Engineer: The target is an ArsR-family transcriptional regulator from Alphaproteobacteria, or one domain of it: MMGNASDAAALLKALAHEGRLMILCYLAAEGELSVGALEELLGKRQAAVSQLLSRLREDRLVIARRDGKTVYYSLADGPATEVLETLHNIYCS

The starting binder is an antibody Fv: VH: QVQLVQSGAEVKKPGASVKVSCKASGNTIPRYYFNWMRQAPGQGLEWMGWIKTSKGTTTYADKFQGRVTFTLDTSISTAYMELSRLRSDDTAVYYCARSHGFGEGSPSHLDIWGQGTLVTVSS VL: DVVMTQSPLSLPVTLGQPASISCRSSQSIPEIFNMTFLHWYLQKPGQSPQLLIYLLSRRYSGVPDRFSGSGSGTDFTLKISRVEAEDVGVYYCMQSQHLPLTFGQGTKLEIK

The predicted pose of the binder on its target:
């Protein structure tokens, strides 16, 4: 088996977490969000949200930009975005 | 700041076509949609469809299917809306607006709007 | 198509008083993943529309906290706690859960 199955499995593992998936869905709908906005939306403390975002950054599913003291996150361009679109079409239509 | 700047007003005769441009500048988000709306004089807003910047995928409202075409020139961050076989009741201000959202299902809110392009169709 | 019906269509309000605009959809607009794809726009005289409230109740950047949105299912409300002169214009609700995207017919808010 070529590395394609391994790459696909790694992507699915990155997406297989309710908190991470919710962040990605919020970012898809909003475009970008600050860490503070994500804390409010998830109802979670800053440390918990930062852990979720750290994993998403490691997996290259989100990108960050700094604007002064505020960090904003948005979806990275890539194959994960297409999977998210499919999940949205299945569950949110 | 993100801005959408549209091409200037047009006057057309019935049966002609019009092509309106919408240029995005200052955008920091890699994926988004150009949506097109119109507003006839004294009337409300009507959604015409959208085009996704990542793949050029289009969705047209049924009312405009067969008469409208959306295209992109990603090299200059510009979307185009062409409406053909114009009628007098196509006289309206045409708006582009940015949205985010999920694929082909549900664009989210329209957060940034162009200034509008008046298209007048008269004999 | 989902029909969005606003009431009232004309809303004269005294400065400093509250205002409320109703939007009713012909089909349910559910909450999915804690998001309801129902949005509100203001078109001030001579301007393009601008976003006020998105995803039911979230205020867009720069929108004063006197604006709030609420509702569920088929019934949605925009409230202005204290109307100011700058609030004059036409208010539209829009649903983006079902294609095509559809707007309400508009509510013209005027100072009386």
């Amino acid at each position: 088996m070529m590395g394609n199955a391994s790459d696909a499995a790694a992507l699915l593992k990155a997406l297989a977490h309710e908190g991470r998936l919710m962040i990605l869905c919020y970012l898809a709908a909003e475009g970008e969000l600050s860490v503070g906005a994500l804390e409010e939306l998830l109802g979670k403390r800053q440390a918990a949200v930062s852990q979720l975002l750290s994993r998403l950054r490691e997996d290259r599913l989100v990108i960050a930009r700094r604007d002064g003291k505020t960090v904003y996150y948005s979806l990275a361009d890539g194959p994960a975005t297409e999977v998210l679109e499919t999940l949205h079409n299945i569950y949110c239509s | 700041q993100v801005q959408l700047v549209q091409s200037g007003a047009e006057v057309k005769k019935p049966g002609a076509s019009v092509k309106v441009s919408c240029k995005a500048s200052g955008n920091t988000i890699p994926r988004y949609y150009f949506n097109w709306m119109r507003q006839a004089p004294g009337q409300g807003l009507e959604w015409m469809g959208w085009i996704k910047t990542s793949k050029g995928t289009t969705t047209y409202a049924d009312k405009f299917q067969g008469r409208v075409t959306f295209t992109l020139d990603t090299s200059i961050s510009t979307a185009y809306m062409e409406l053909s076989r114009l009628r007098s009741d196509d006289t309206a201000v045409y708006y582009c607006a940015r949205s985010h959202g999920f694929g082909e299902g549900s664009p989210s809110h329209l957060d940034i709007w162009g200034q509008g392009t008046l298209v007048t169709v008269s004999s | 198509d989902v029909v969005m019906t606003q009431s009232p269509l004309s809303l004269p309000v005294t400065l400093g008083q509250p205002a409320s605009i109703s939007c009713r959809s012909s089909q349910s607009i559910p909450e999915i993943f804690n998001m309801t794809f129902l949005h509100w726009y203001l078109q001030k005289p001579g301007q393009s529309p601008q976003l006020l409230i998105y995803l039911l109740s979230r205020r867009y950047s720069g929108v004063p906290d006197r604006f709030s949105g609420s509702g569920s299912g088929t019934d949605f409300t925009l409230k202005i706690s204290r109307v100011e002169a700058e609030d004059v214009g036409v208010y539209y609700c829009m649903q983006s859960q079902h294609l095509p995207l559809t707007f309400g017919q508009g509510t013209k808010l005027e100072i009386k």

Where do they meet?

Analyst: Mostly along the target's helices and adjoining loops. I number each chain sequentially and mark binder residues HC (heavy) or LC (light); unmarked residues are the target's. HC F102 lies against C25, A28 and H88, with LC I32 and LC F33 nearby at C92. Salt bridges reach E30, D77, E82 and E85. All structures and binding outcomes here are in silico predictions, not measurements.

Engineer: Taking the best design so far as the parent each time, what does HC I29H do?

Analyst: It is predicted to weaken binding. The isoleucine rests on loop residues G31 and E32. A polar ring may fit there less well, but the mutant has no reliable structure to show it.

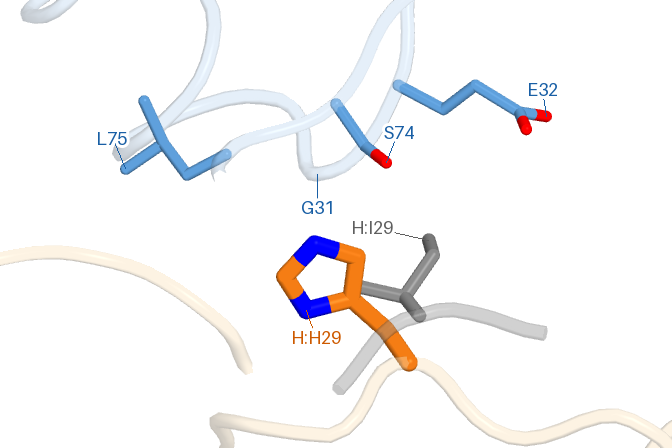
HC I29H near G31, E32, S74 and L75, with the old side chain gray, the new one orange and target residues blue. Dashes in these pictures mark polar contacts in a single prediction; the discussion ignores those that don't recur across predictions.

Engineer: And HC Y33N + HC F102H?

Analyst: That mutant underperforms badly in silico. HC Y33 only grazes E85, while HC F102 has more extensive contacts, so I suspect the loss of its hydrophobic ring. However, the substitutions come together, and the mutant's placement is uncertain.

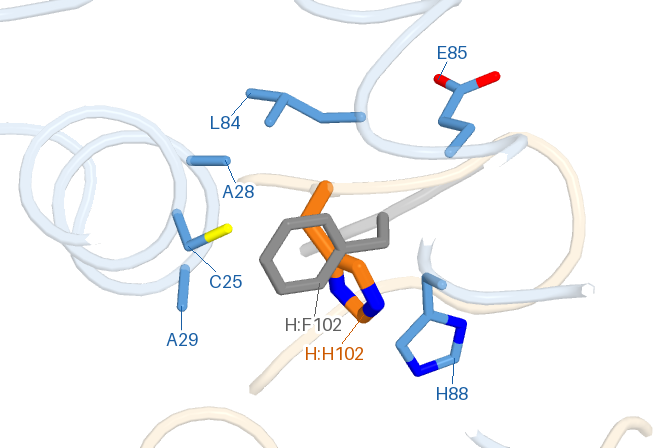
HC F102H beside C25, A28, L84 and H88.

Engineer: What about HC F102T + LC Q97Y?

Analyst: It is predicted to bind far more weakly. It replaces both that ring and the glutamine that hydrogen-bonds to the backbone of C92. With no dependable model of the new contacts, I cannot divide the blame.

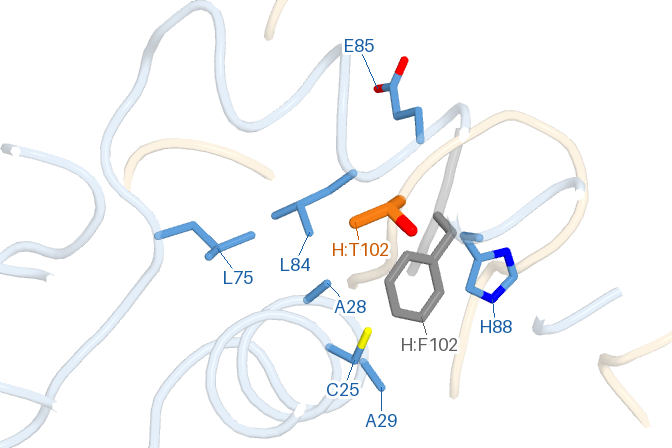
HC F102T among C25, A28, L75 and H88.

Engineer: How does HC P30M + HC K55E + LC Y54G fare?

Analyst: It outperforms the start in silico and becomes the parent. HC residue 30 shifts from I63 to D77, HC E55 turns a salt bridge with E82 into a like-charge pairing, and LC G54 gives up the tyrosine's hydrogen bond to E30. Meanwhile, HC H109 gains a hydrogen bond to E30, LC F33 trades C92 for H88, and LC Q97 loses its bond to C92. These mixed changes do not readily explain the gain.

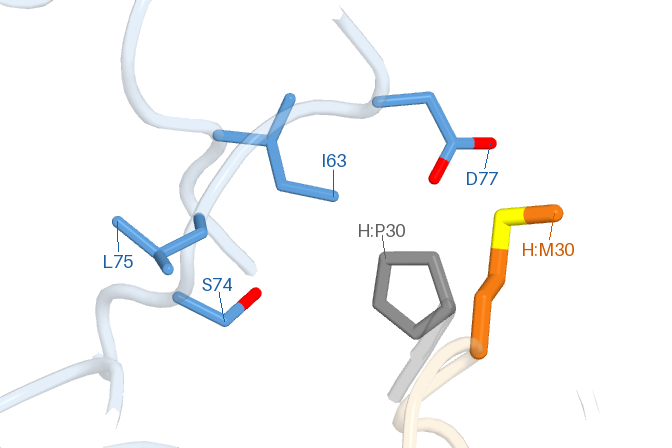
HC P30M near I63, S74, L75 and D77.

Engineer: What if HC M30P restores the proline?

Analyst: That is predicted to strengthen binding, giving a new parent that retains HC K55E + LC Y54G. Methionine contacts D77, whereas proline reaches both D77 and I63. Its rigid ring may also steady the loop.

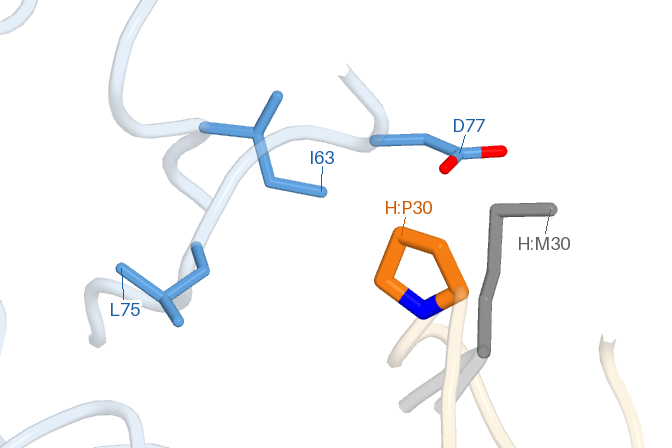
HC M30P beside I63, L75 and D77.

Engineer: And HC I29V + LC F37R?

Analyst: The pair is expected to hurt greatly. Valine keeps the contacts with G31 and E32, though HC P30 loses I63. Arginine brushes H88, where phenylalanine brushed both A29 and H88. Elsewhere, LC F33 moves from H88 to C92, and HC R31 loses a salt bridge to E82. The added charge may unsettle neighboring loops, but neither substitution is isolated.

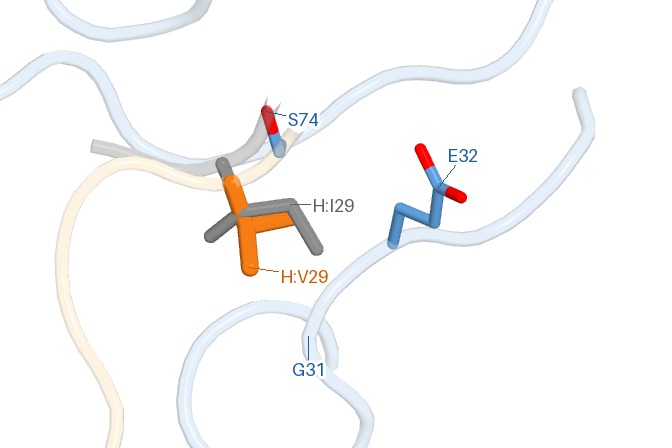
HC I29V near G31, E32 and S74.

Engineer: What does HC F102T do alone?

Analyst: It underperforms the parent in silico. Phenylalanine here spans C25, A28, A29, L84 and H88. Threonine hydrogen-bonds to H88 and, backbone to backbone, to E85, but no longer reaches C25 or L84. HC T28 and HC P30 also lose contacts. The new bonds apparently cannot replace the ring's hydrophobic coverage.

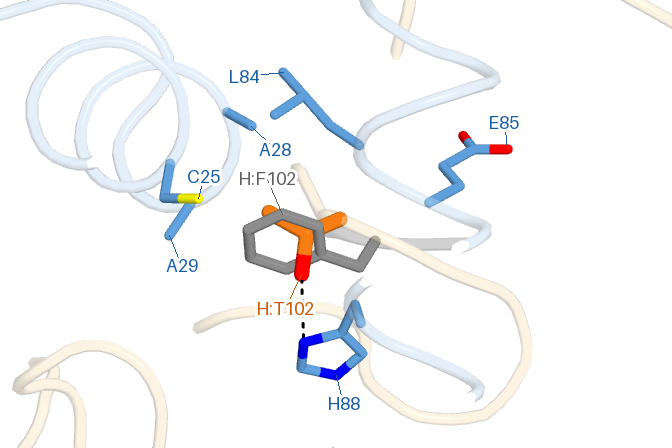
HC F102T with C25, A28, A29, L84, E85 and H88.

Engineer: How about HC K52S + LC I32V?

Analyst: Predicted binding is about the same, so the parent stays. The lysine only skims E85 in this parent, and serine makes no lasting contact. Valine keeps C92 and adds Y91, while HC R31 loses its salt bridge to E82. Gains and losses may cancel.

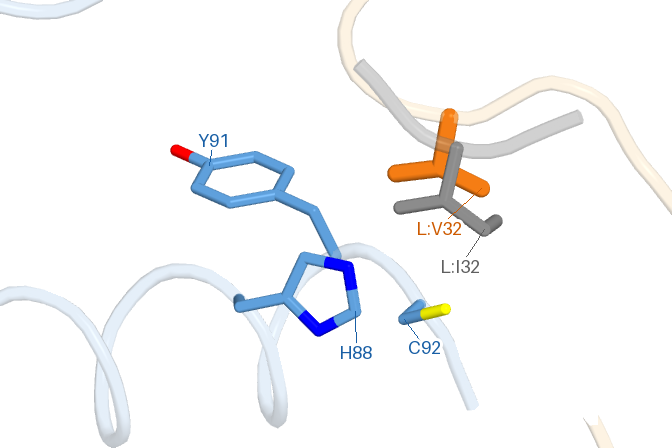
LC I32V beside H88, Y91 and C92.

Engineer: And HC S106L + LC I32V?

Analyst: This mutant is predicted to bind much more tightly, and both substitutions enter the parent. Serine hardly reaches H88 or C92, but the larger, nonpolar leucine settles against H88. Valine covers H88 and Y91 as well as C92. HC K52 gains a salt bridge to E82, and the backbones of HC G103 and HC E104 bond to T81 and E85, although HC F102 leaves H88. The previous mutant hints that leucine matters more, but the two may cooperate.

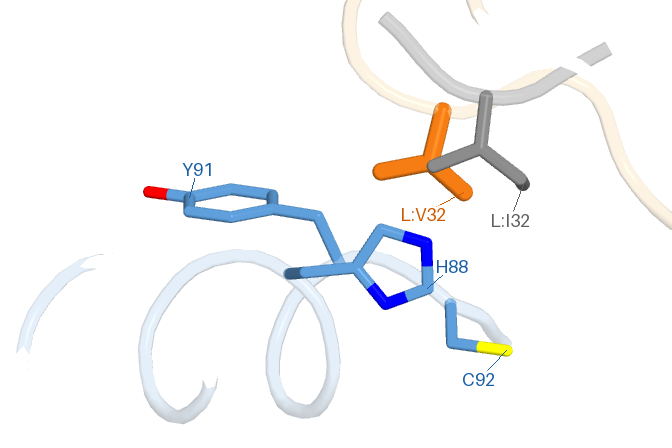
LC I32V with H88, Y91 and C92.

Engineer: What happens with LC F33Y?

Analyst: It is predicted to weaken binding sharply. Phenylalanine sits among M22, L87, H88 and Y91; tyrosine exchanges L87 and Y91 for C25 and C92. The hydroxyl probably suits this largely nonpolar patch poorly. The links from HC K52 to E82 and from HC G103 to T81 also disappear.

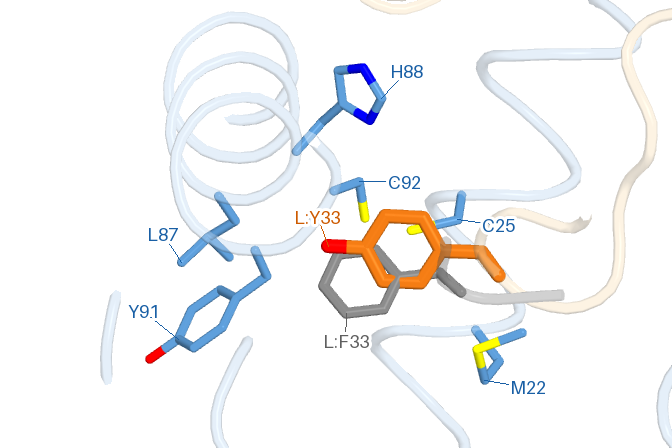
LC F33Y among M22, C25, L87, H88, Y91 and C92.

Engineer: And HC G101A + HC S108G?

Analyst: In silico, it underperforms by a wide margin. HC G101 and HC S108 hydrogen-bond to the backbones of A28 and A29, respectively. Both bonds vanish, leaving alanine in faint contact with A28 and T81. Its methyl may crowd a close approach, while the new glycine lacks serine's hydroxyl. Either could be responsible.

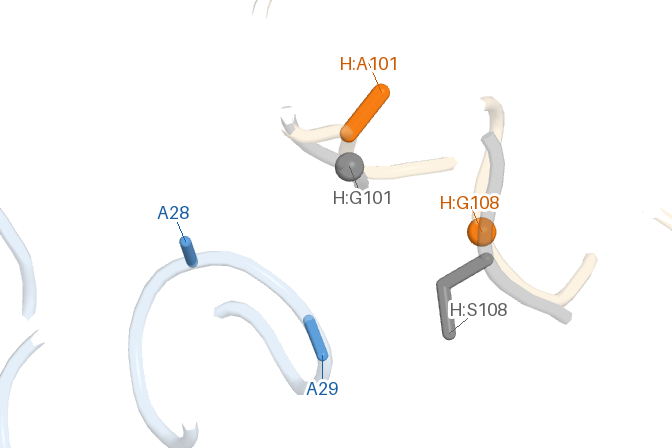
HC G101A + HC S108G beside A28 and A29.

Engineer: What about LC R58Q?

Analyst: That is expected to hurt. Arginine lies along E30 and L41, forming a salt bridge with E30. Neutral glutamine keeps only L41, so the missing charge pair is the likely cause.

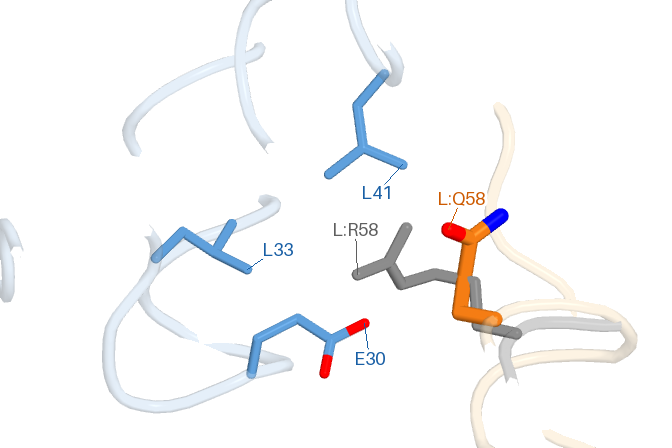
LC R58Q near E30, L33 and L41.

Engineer: And LC Q97N?

Analyst: It performs about level with the parent in silico and is not kept. Glutamine is at the fringe of H88 and C92. The shorter asparagine hydrogen-bonds to H88, perhaps gaining little over bonding to water.

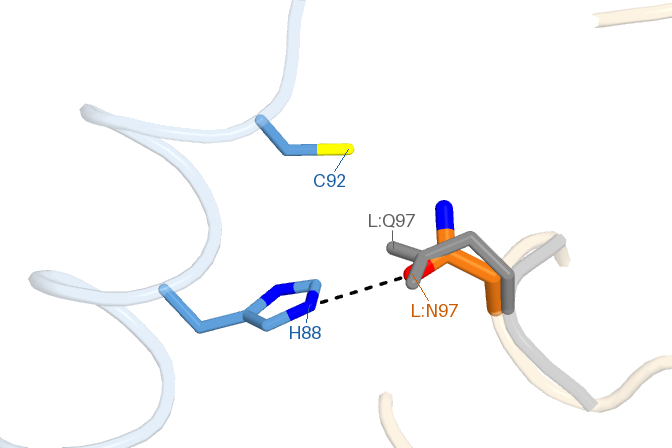
LC Q97N beside H88 and C92.

Engineer: How does HC T28D + LC V32H do?

Analyst: It is predicted to bind much more weakly. Threonine rests against R65 and hydrogen-bonds to it; aspartate scarcely engages it despite the opposite charge. Histidine bonds to the backbone of C92 but gives up valine's contacts with H88 and Y91. Poorer fit at either position could explain the result.

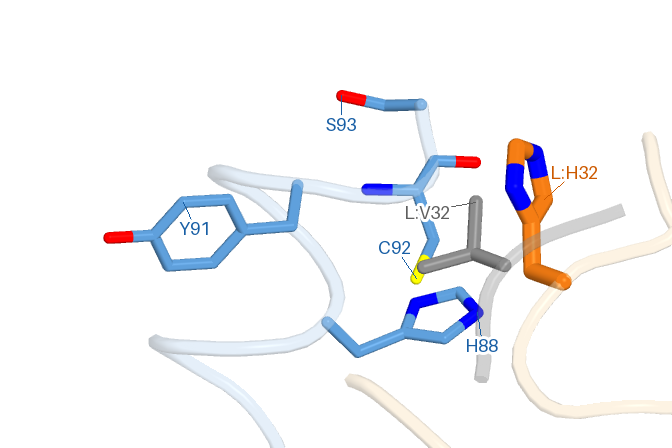
LC V32H near H88, Y91, C92 and S93.

Engineer: And HC G103S?

Analyst: The substitution is expected to hurt. Glycine's backbone bonds to T81, whereas serine's bonds to E85. Serine also contacts E82, which loses its salt bridge with HC K52, and HC F102 loses A29. Adding a side chain seems to reshape the loop.

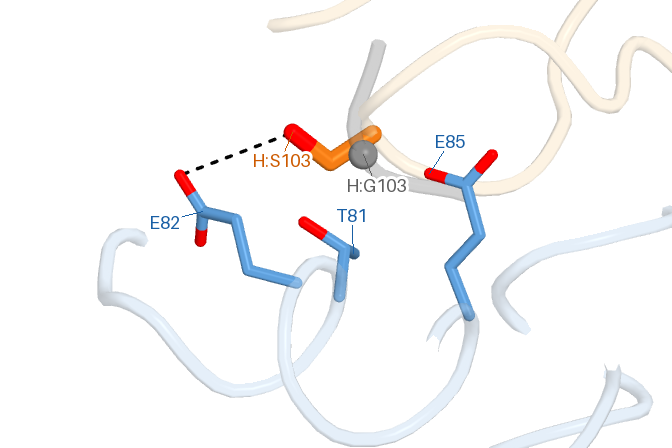
HC G103S beside T81, E82 and E85.

Engineer: Which design comes out best overall?

Analyst: The one carrying HC K55E + HC S106L + LC I32V + LC Y54G. It far outperforms the start in silico, and its interface is confidently modelled. Its sequence is: VH: QVQLVQSGAEVKKPGASVKVSCKASGNTIPRYYFNWMRQAPGQGLEWMGWIKTSEGTTTYADKFQGRVTFTLDTSISTAYMELSRLRSDDTAVYYCARSHGFGEGLPSHLDIWGQGTLVTVSS VL: DVVMTQSPLSLPVTLGQPASISCRSSQSIPEVFNMTFLHWYLQKPGQSPQLLIGLLSRRYSGVPDRFSGSGSGTDFTLKISRVEAEDVGVYYCMQSQHLPLTFGQGTKLEIK

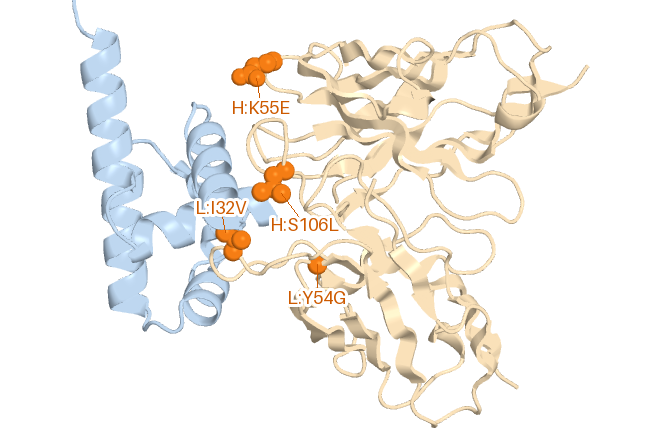
The final complex, with the target pale blue, the binder pale orange and side chains that differ from the start as orange spheres.

Engineer: So what does this target want from a binder?

Analyst: The predictions favor nonpolar coverage of its helices: phenylalanine at HC 102 against C25 and L84, phenylalanine at LC 33 against L87 and Y91, and HC L106 together with LC V32 around H88. They also favor isoleucine at HC 29, proline at HC 30, glycine at HC 103 and a positive arginine at LC 58 facing E30. Keeping HC G101, HC S108 and HC T28 for their hydrogen bonds looks sensible, though that evidence comes from paired substitutions. The predictions disfavor polar replacements for either phenylalanine, and trading broad hydrophobic contact for an extra hydrogen bond.